A binder for this site on the DUF3168 domain-containing protein from Jeongeupia has to cover aromatic rings and prolines while accommodating the glutamates and polar loops around them. All structures and binding outcomes here were computed, not measured.

Target sequence: MIEEQIFTALAPLFEGRVYPLLAPQDTPRPNLVYQVISDTPNTVLAGRTNTHHLRLQLSIWTDDYLSGKQFAKQAIEALEQAGLRPVIQSIVDDLESATRLCRQIVDVSTWCLFKMESLPSGE

Starting binder: MSERETLLQILEVIEEALEKDPFSDEEYEEYFRILRAFGNEIARQLEIQFRIKQRIDKKNPELRKYFKRWFKLYRNQTLSMLKEVEEEEQ

Predicted starting complex, target first:
């Protein structure tokens, strides 16, 4: 389950404030919200593998612009150390004018094993 | 079930998580069933987080400390939503 792998890799950096899709209201900064944009099976000459290519969008929320850039860098390093082999597709800086919160939007490619527990039960 | 009653049951699930962690697999399955039946956004988010936590309990139990803060945040959000529902009913 990719969500478990993401949490395991990133929770120490964000003190557990790592959420799929949406963080709870008033979550302290820094926090990370992620979304799996696409999940594509990977195929080799010997046939289909259990490896999937994932596109992830990471939103890293901070109170300070420069700390946001540091957390984005460290998040990518943590994914690398976890063996997820992140490849940065883009990084976009953003400031939400209403709240003045800083956001780093990081679009990454990564790979994971397709796990049977991720499938609907066939019972 | 009313929105108020749903939020009260969600709050009860969160309070149990704060007191009784870790859970057995049977307790997790009960919470998945309860949260899935409500069909609202906060229940969906909680179910996802409980599924992640179930795997963390088995593979990386040292990370359980982070979920206590997580549950407190969802408790605060649920209490805030409950307060809004009660004000709208006045």
């Amino acid at each position: 389950m990719i969500e478990e792998q993401i949490f395991t890799a990133l929770a120490p950096l964000f003190e557990g404030r790592v959420y799929p899709l949406l963080a709870p209201q008033d979550t302290p900064r820094p926090n990370l919200v992620y979304q799996v944009i696409s999940d594509t099976p990977n195929t080799v000459l010997a046939g289909r593998t259990n490896t999937h290519h994932l596109r992830l969008q990471l939103s890293i929320w901070t109170d300070d612009y420069l700390s946001g850039k540091q957390f984005a860098k460290q998040a990518i390093e943590a994914l690398e150390q976890a063996g997820l082999r992140p490849v940065i597709q883009s990084i976009v800086d953003d400031l939400e004018s209403a709240t003045r919160l800083c956001r780093q939007i990081v679009d990454v490619s990564t790979w994971c094993l397709f796990k049977m527990e991720s499938l609907p039960s066939g019972e | 079930m009313s929105e108020r009653e749903t939020l009260l049951q969600i709050l009860e699930v969160i309070e149990e998580a704060l007191e009784k962690d870790p859970f057995s697999d049977e307790e997790y399955e009960e919470y998945f069933r309860i949260l899935r039946a409500f069909g609202n956004e906060i229940a969906r988010q909680l179910e996802i987080q409980f599924r992640i936590k179930q795997r963390i309990d088995k593979k990386n139990p040292e990370l359980r400390k982070y979920f206590k803060r997580w549950f407190k945040l969802y408790r605060n959000q649920t209490l805030s939503m409950l307060k809004e529902v009660e004000e709208e009913e006045q």

The 90-residue minibinder faced the site with helices 3 and 4. Each variant was compared with its parent, the best design up to then. Residues belong to the binder unless identified as the target's.

## Variant 1

Phenylalanine went in place of Arg69, which paired with target Glu15 but sat near target Arg17, and aspartate in place of Ser80, which grazed target Gln25. Predicted affinity was maintained, and the parent stayed. Phe69 lay against target Arg17 and Pro28, so new packing and less repulsion may have offset the lost salt bridge.

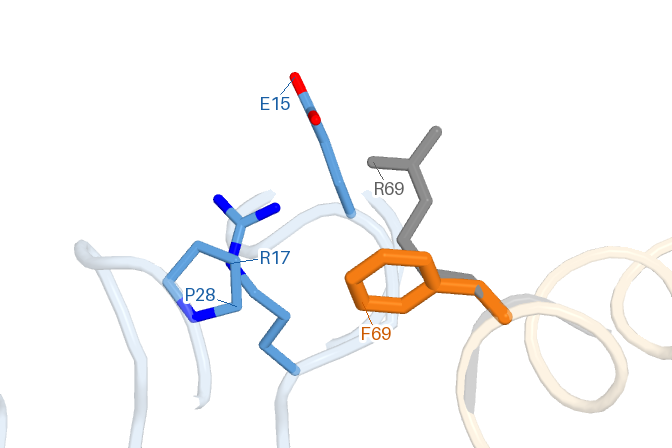
Phenylalanine (orange) in place of Arg69 (gray), with target Glu15, Arg17 and Pro28 (blue). These views use one predicted model apiece and draw its polar contacts as dashes; the text goes by what most predictions agree on, which may be fewer bonds.

## Variant 2

This put histidine in place of Gln45, asparagine in place of Gln49, tyrosine in place of Asn60 and methionine in place of Phe67. On the target, the glutamines had touched the Tyr19 to Leu22 stretch, the asparagine had hydrogen-bonded to Thr8, and the phenylalanine had met Phe7.

All told, the variant was predicted to bind more weakly. Tyr60 rested on target Glu4 and Thr8 without that hydrogen bond, one possible cost among several.

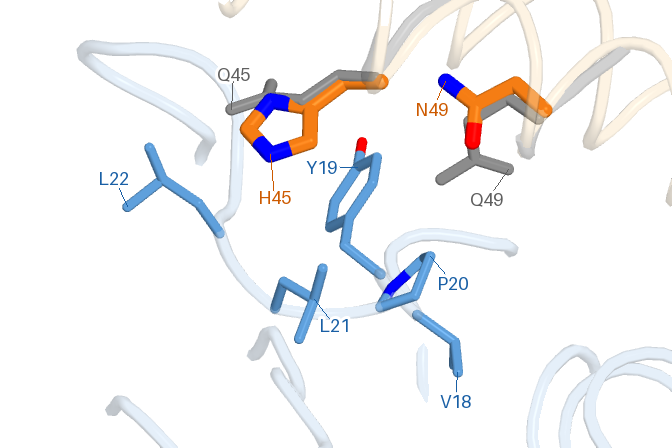
Histidine and asparagine in place of Gln45 and Gln49, with target Tyr19, Pro20 and Leu22.

## Variant 3

Alanine went in place of Arg55, which lay against target Met1 and Glu4, and tryptophan in place of Tyr74, which covered target Pro24. By the model's reckoning, this bound as well as the parent, which was retained. Ala55 lost target Met1 while Trp74 added target Ala23, perhaps an even trade.

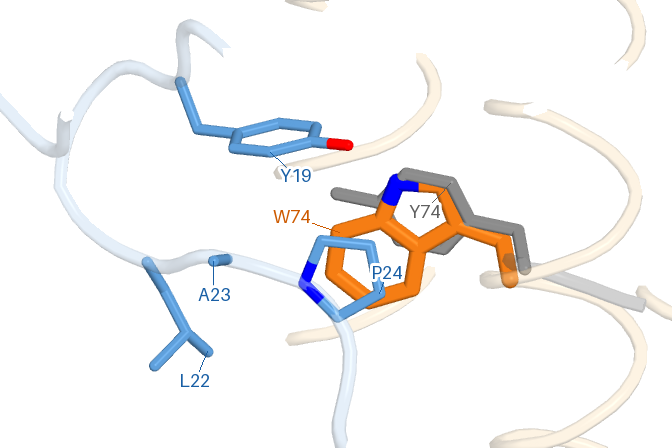
Tryptophan in place of Tyr74, with target Ala23 and Pro24.

## Variant 4

Methionine in place of Arg55 came with serine in place of Gln77, whose amide hydrogen-bonded to the backbone of target Gln25. Together they reduced predicted binding. Met55 preserved the arginine's contacts, whereas Ser77 hardly reached the target, suggesting that serine was too short.

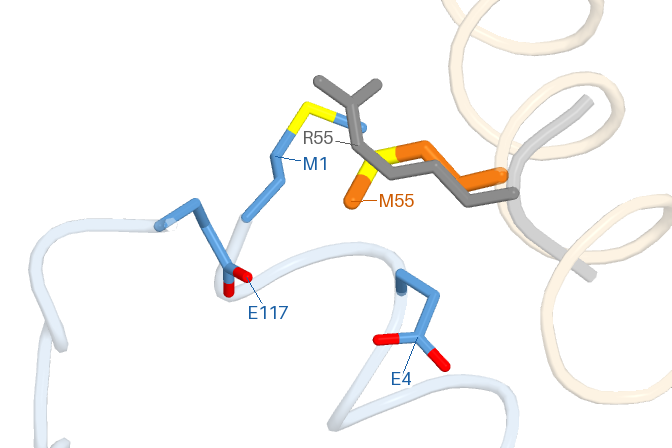
Methionine in place of Arg55, with target Met1 and Glu4.

## Variant 5

Isoleucine went in place of both Arg51, which skimmed target Met1, and the hydrogen-bonding Gln77. With these edits, the binder was expected to underperform the parent by far. Ile51 settled against target Met1, but Ile77 made no lasting contact. Its side chain cannot hydrogen-bond, which again pointed to the glutamine's value.

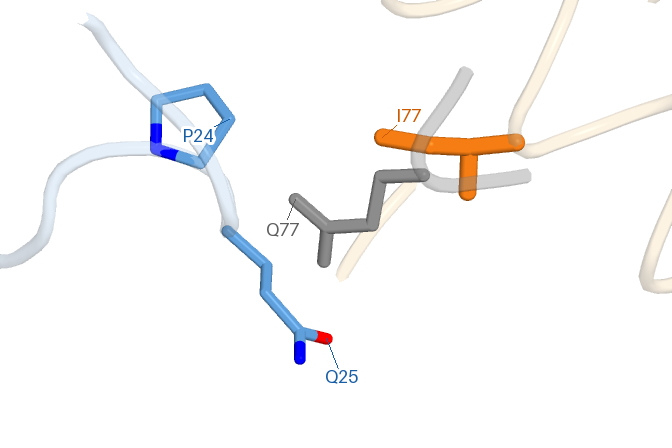
Isoleucine in place of Gln77, with target Pro24 and Gln25.

## Variant 6

Methionine went in place of Ile52, which sat against target Glu3, Phe7 and Pro20. Three other contact positions changed too: lysine in place of Arg55, tyrosine in place of Phe67 and leucine in place of Tyr74. Modelled binding deteriorated sharply. No reliable complex emerged, so contacts could not explain the loss.

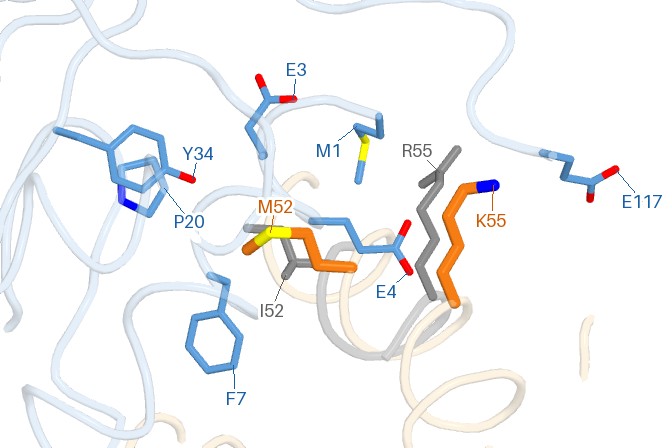
Methionine and lysine in place of Ile52 and Arg55, with target Glu3, Glu4, Phe7 and Pro20.

## Variant 7

Tyrosine went in place of Arg55, beside target Met1 and Glu4, and phenylalanine in place of Tyr74, over target Pro24. Computed affinity decreased greatly. Phe74 held its contact, but Tyr55 lost target Met1, and Lys59 lost its salt bridge to target Glu4. The new ring may have crowded that corner, though neither edit was tested alone.

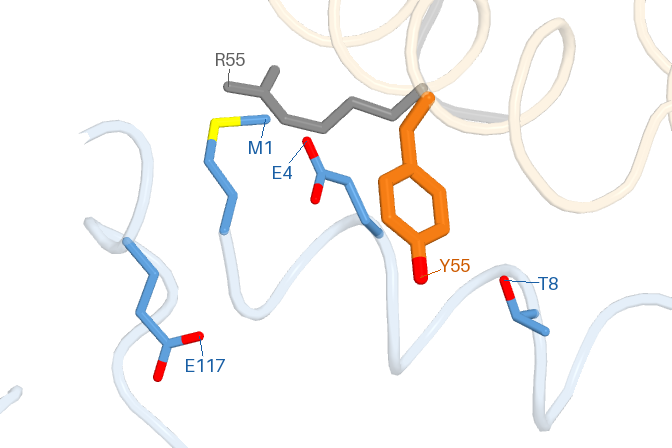
Tyrosine in place of Arg55, with target Met1, Glu4 and Thr8.

## Variant 8

This put valine in place of Ile56, which touched target Glu4 and Phe7, and isoleucine in place of Leu63, which touched target Thr8. Overall, the variant bound more weakly in the prediction. Val56 only brushed the target, and that looser fit plausibly outweighed Ile63's added contact with target Phe7.

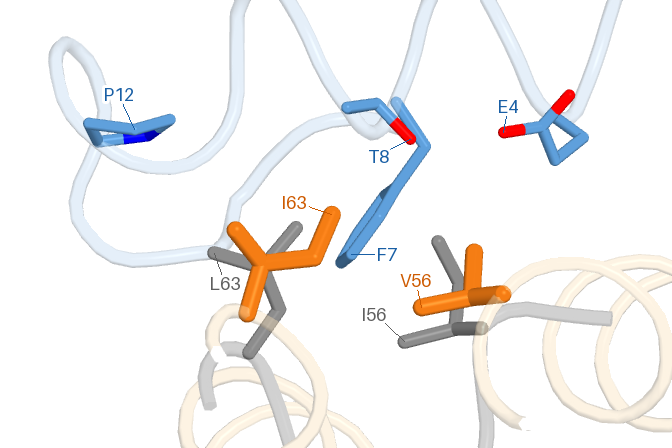
Valine and isoleucine in place of Ile56 and Leu63, with target Glu4, Phe7 and Thr8.

## Variant 9

Glycine went in place of Asn60, the loop partner of target Thr8, and histidine in place of Tyr66, which spanned target Phe7, Ala11, Glu15 and Gly16. The model judged this a far weaker binder. His66 hydrogen-bonded to the backbone of target Glu15 but lost target Ala11, and Gly60 made no stable contact. A smaller ring and a floppier loop could both have contributed.

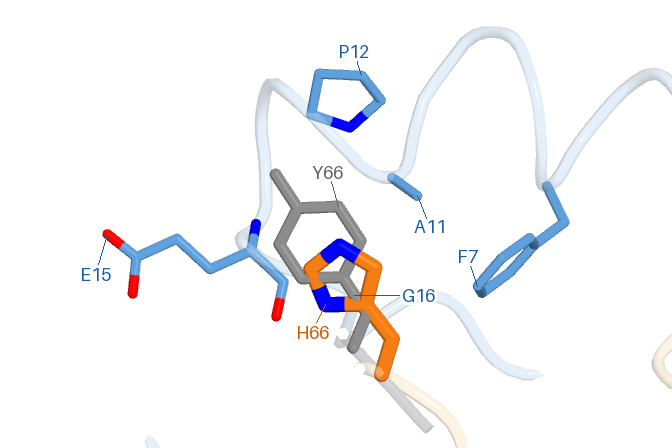
Histidine in place of Tyr66, with target Phe7, Ala11 and Glu15.

## Variant 10

Asparagine went in place of Ile52, next to target Phe7, and leucine in place of Asn60, next to target Thr8. The pair greatly reduced predicted binding. The binder could not be placed with confidence, possibly because a polar amide suited the greasy patch poorly.

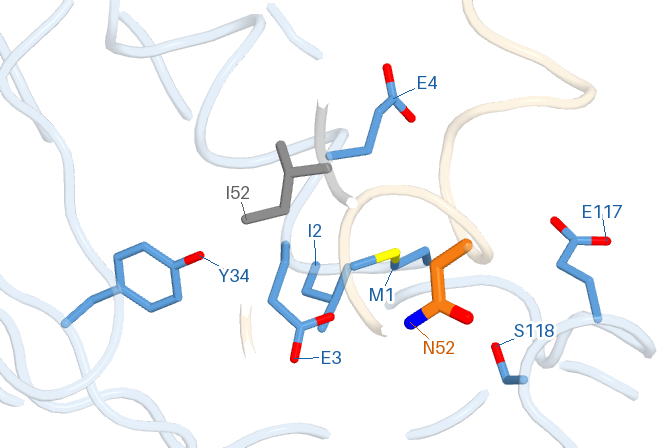
Asparagine in place of Ile52, overlaid on the parent's pose, with target Met1, Glu3 and Tyr34.

## Variant 11

Away from the interface, serine went in place of Asn40 and leucine in place of Arg44. Within it, glutamate went in place of Arg55, beside target Met1 and Glu4, and asparagine in place of Arg69, near target Glu15 and Arg17. With all four included, the binder was predicted to outbind the parent, and it became the new parent.

Glu55 kept the same neighbours, despite sharing a charge with target Glu4, while Asn69 made no persistent contact. Relief of repulsion from target Arg17 may have helped, but the contacts singled out no edit.

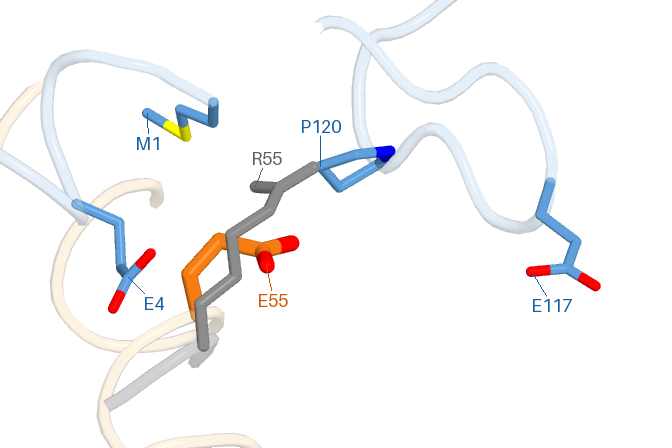
Glutamate in place of Arg55, with target Met1 and Glu4.

## Variant 12

Phenylalanine went in place of Gln54, which had no regular target partner, and alanine in place of Trp70. In this parent, the tryptophan touched target Phe7 and Tyr19 and hydrogen-bonded to the backbone of target Gly16. Predicted binding improved, and both edits were carried forward.

Ala70 touched only target Tyr19, and Phe54 stayed off the interface, so added contacts did not explain the gain. Removing the bulky indole may have let helix 4 sit more comfortably.

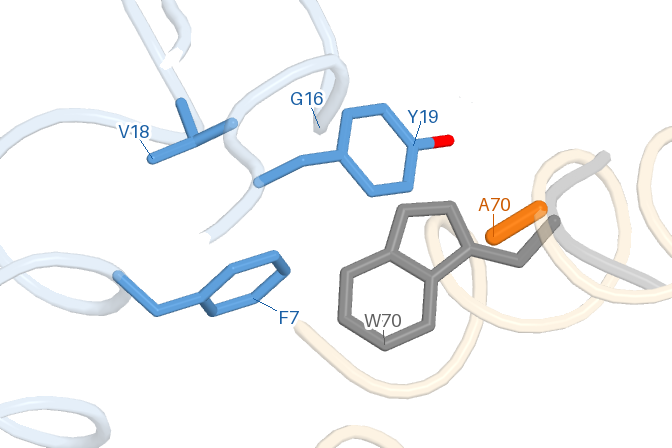
Alanine in place of Trp70, with target Phe7, Gly16 and Tyr19.

## Variant 13

This put methionine in place of Ile56, glutamate in place of Lys59, arginine in place of Leu63 and phenylalanine in place of Tyr74. The originals had collectively covered target Glu4, Phe7, Thr8 and Pro24. Predicted affinity decreased steeply, leaving no trustworthy pose. Repulsion between Glu59 and target Glu4 was one plausible cause.

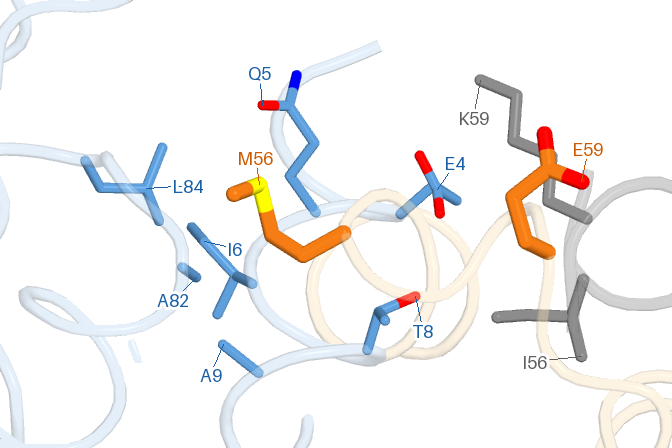
Methionine and glutamate in place of Ile56 and Lys59, overlaid on the parent's pose, with target Glu4 and Thr8.

## Variant 14

Isoleucine went in place of both Glu55 and Ser80, aspartate in place of Lys59 and proline in place of Leu63. Ser80 had been free of the target, while the others lined target Met1, Glu4 and Thr8. All told, modelled binding was much weaker. The pose was uncertain, but charge reversal and a helix-disrupting proline were both suspects.

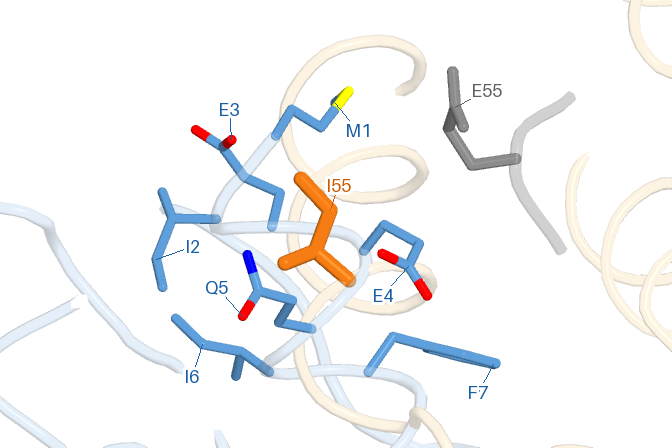
Isoleucine in place of Glu55, overlaid on the parent's pose, with target Met1 and Glu4.

## Variant 15

Valine in place of Ile56 and aspartate in place of Lys59 changed two neighbours of target Glu4. By the model's reckoning, this was a far weaker binder, with no dependable placement. It probably combined looser packing with repulsion between carboxylates.

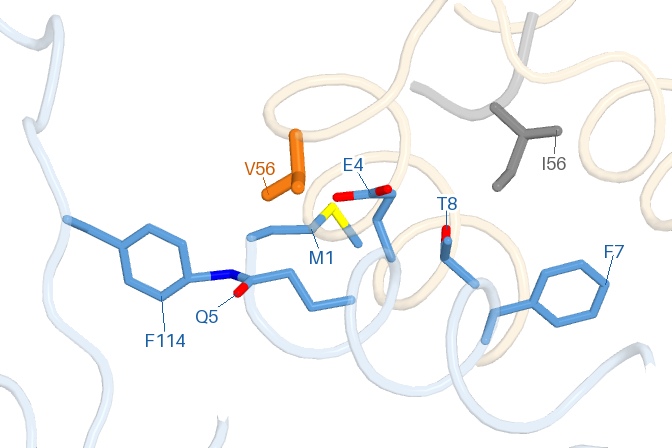
Valine in place of Ile56, overlaid on the parent's pose, with target Glu4 and Phe7.

## Variant 16

Glutamine went in place of Thr6, outside the interface. Helix 4 took alanine in place of Leu63, methionine in place of Phe67 and proline in place of Leu73, which had respectively touched target Thr8, Phe7 and the Pro24 to Pro28 loop. The edits left predicted binding about the same and were not kept.

Pro73 still met target Pro24 and Thr27, but Ala63 made only glancing contact and the Lys59 salt bridge disappeared. Gains elsewhere, including a hydrogen bond from Asn69 to the backbone of target Glu15, may have compensated.

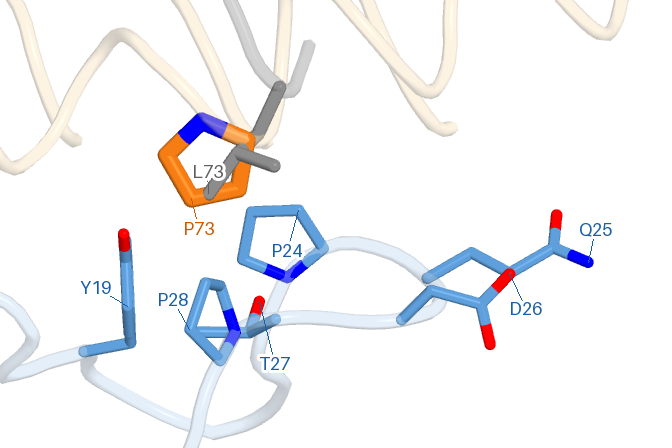
Proline in place of Leu73, with target Pro24, Thr27 and Pro28.

## Variant 17

Proline went in place of Phe67, against target Phe7, and tryptophan in place of Tyr74, against target Pro24. Carrying both, the binder was expected to fall far short of the parent. No convincing complex formed. Since tryptophan had been tolerated in variant 3, distortion of helix 4 by this proline seemed the likelier cause.

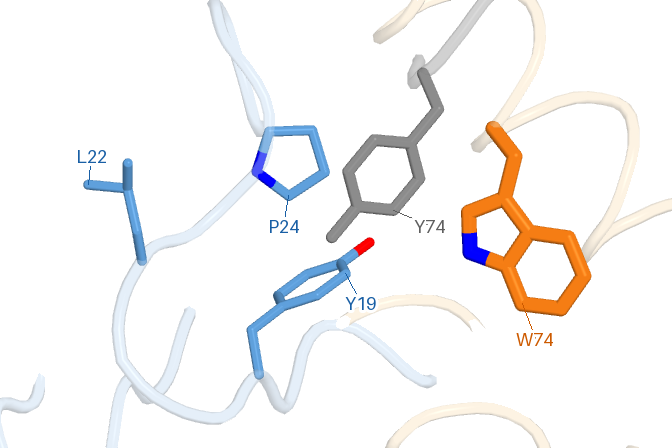
Tryptophan in place of Tyr74, overlaid on the parent's pose, with target Tyr19, Leu22 and Pro24.

## What the target wants

The best design was variant 12, predicted to bind far better than the start. Its new residues were Ser40, Leu44, Phe54, Glu55, Asn69 and Ala70.

Final binder: MSERETLLQILEVIEEALEKDPFSDEEYEEYFRILRAFGSEIALQLEIQFRIKFEIDKKNPELRKYFKNAFKLYRNQTLSMLKEVEEEEQ

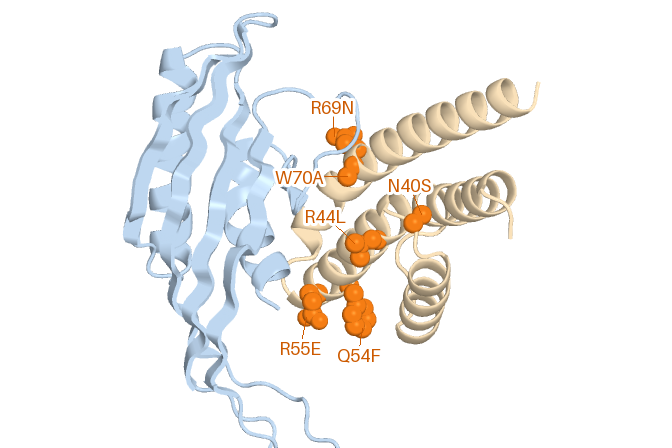
The final complex, with the target pale blue, the binder pale orange and changed side chains as orange spheres.

The predictions favored hydrophobic cover for target Phe7 from Ile52, Ile56, Tyr66 and Phe67, and for the target's Pro24 loop from Leu73 and Tyr74. At the edges, they favored glutamine at 77, long enough to reach the backbone of target Gln25, and lysine at 59 opposite target Glu4, although one variant lost that salt bridge without net cost. A small residue sufficed at 70 and a neutral one at 69.

They argued against an acid at 59, a polar residue at 52, shorter side chains at 56, 66 or 77, and proline at 67. Every variant combined edits, so these preferences for individual positions remain inferences.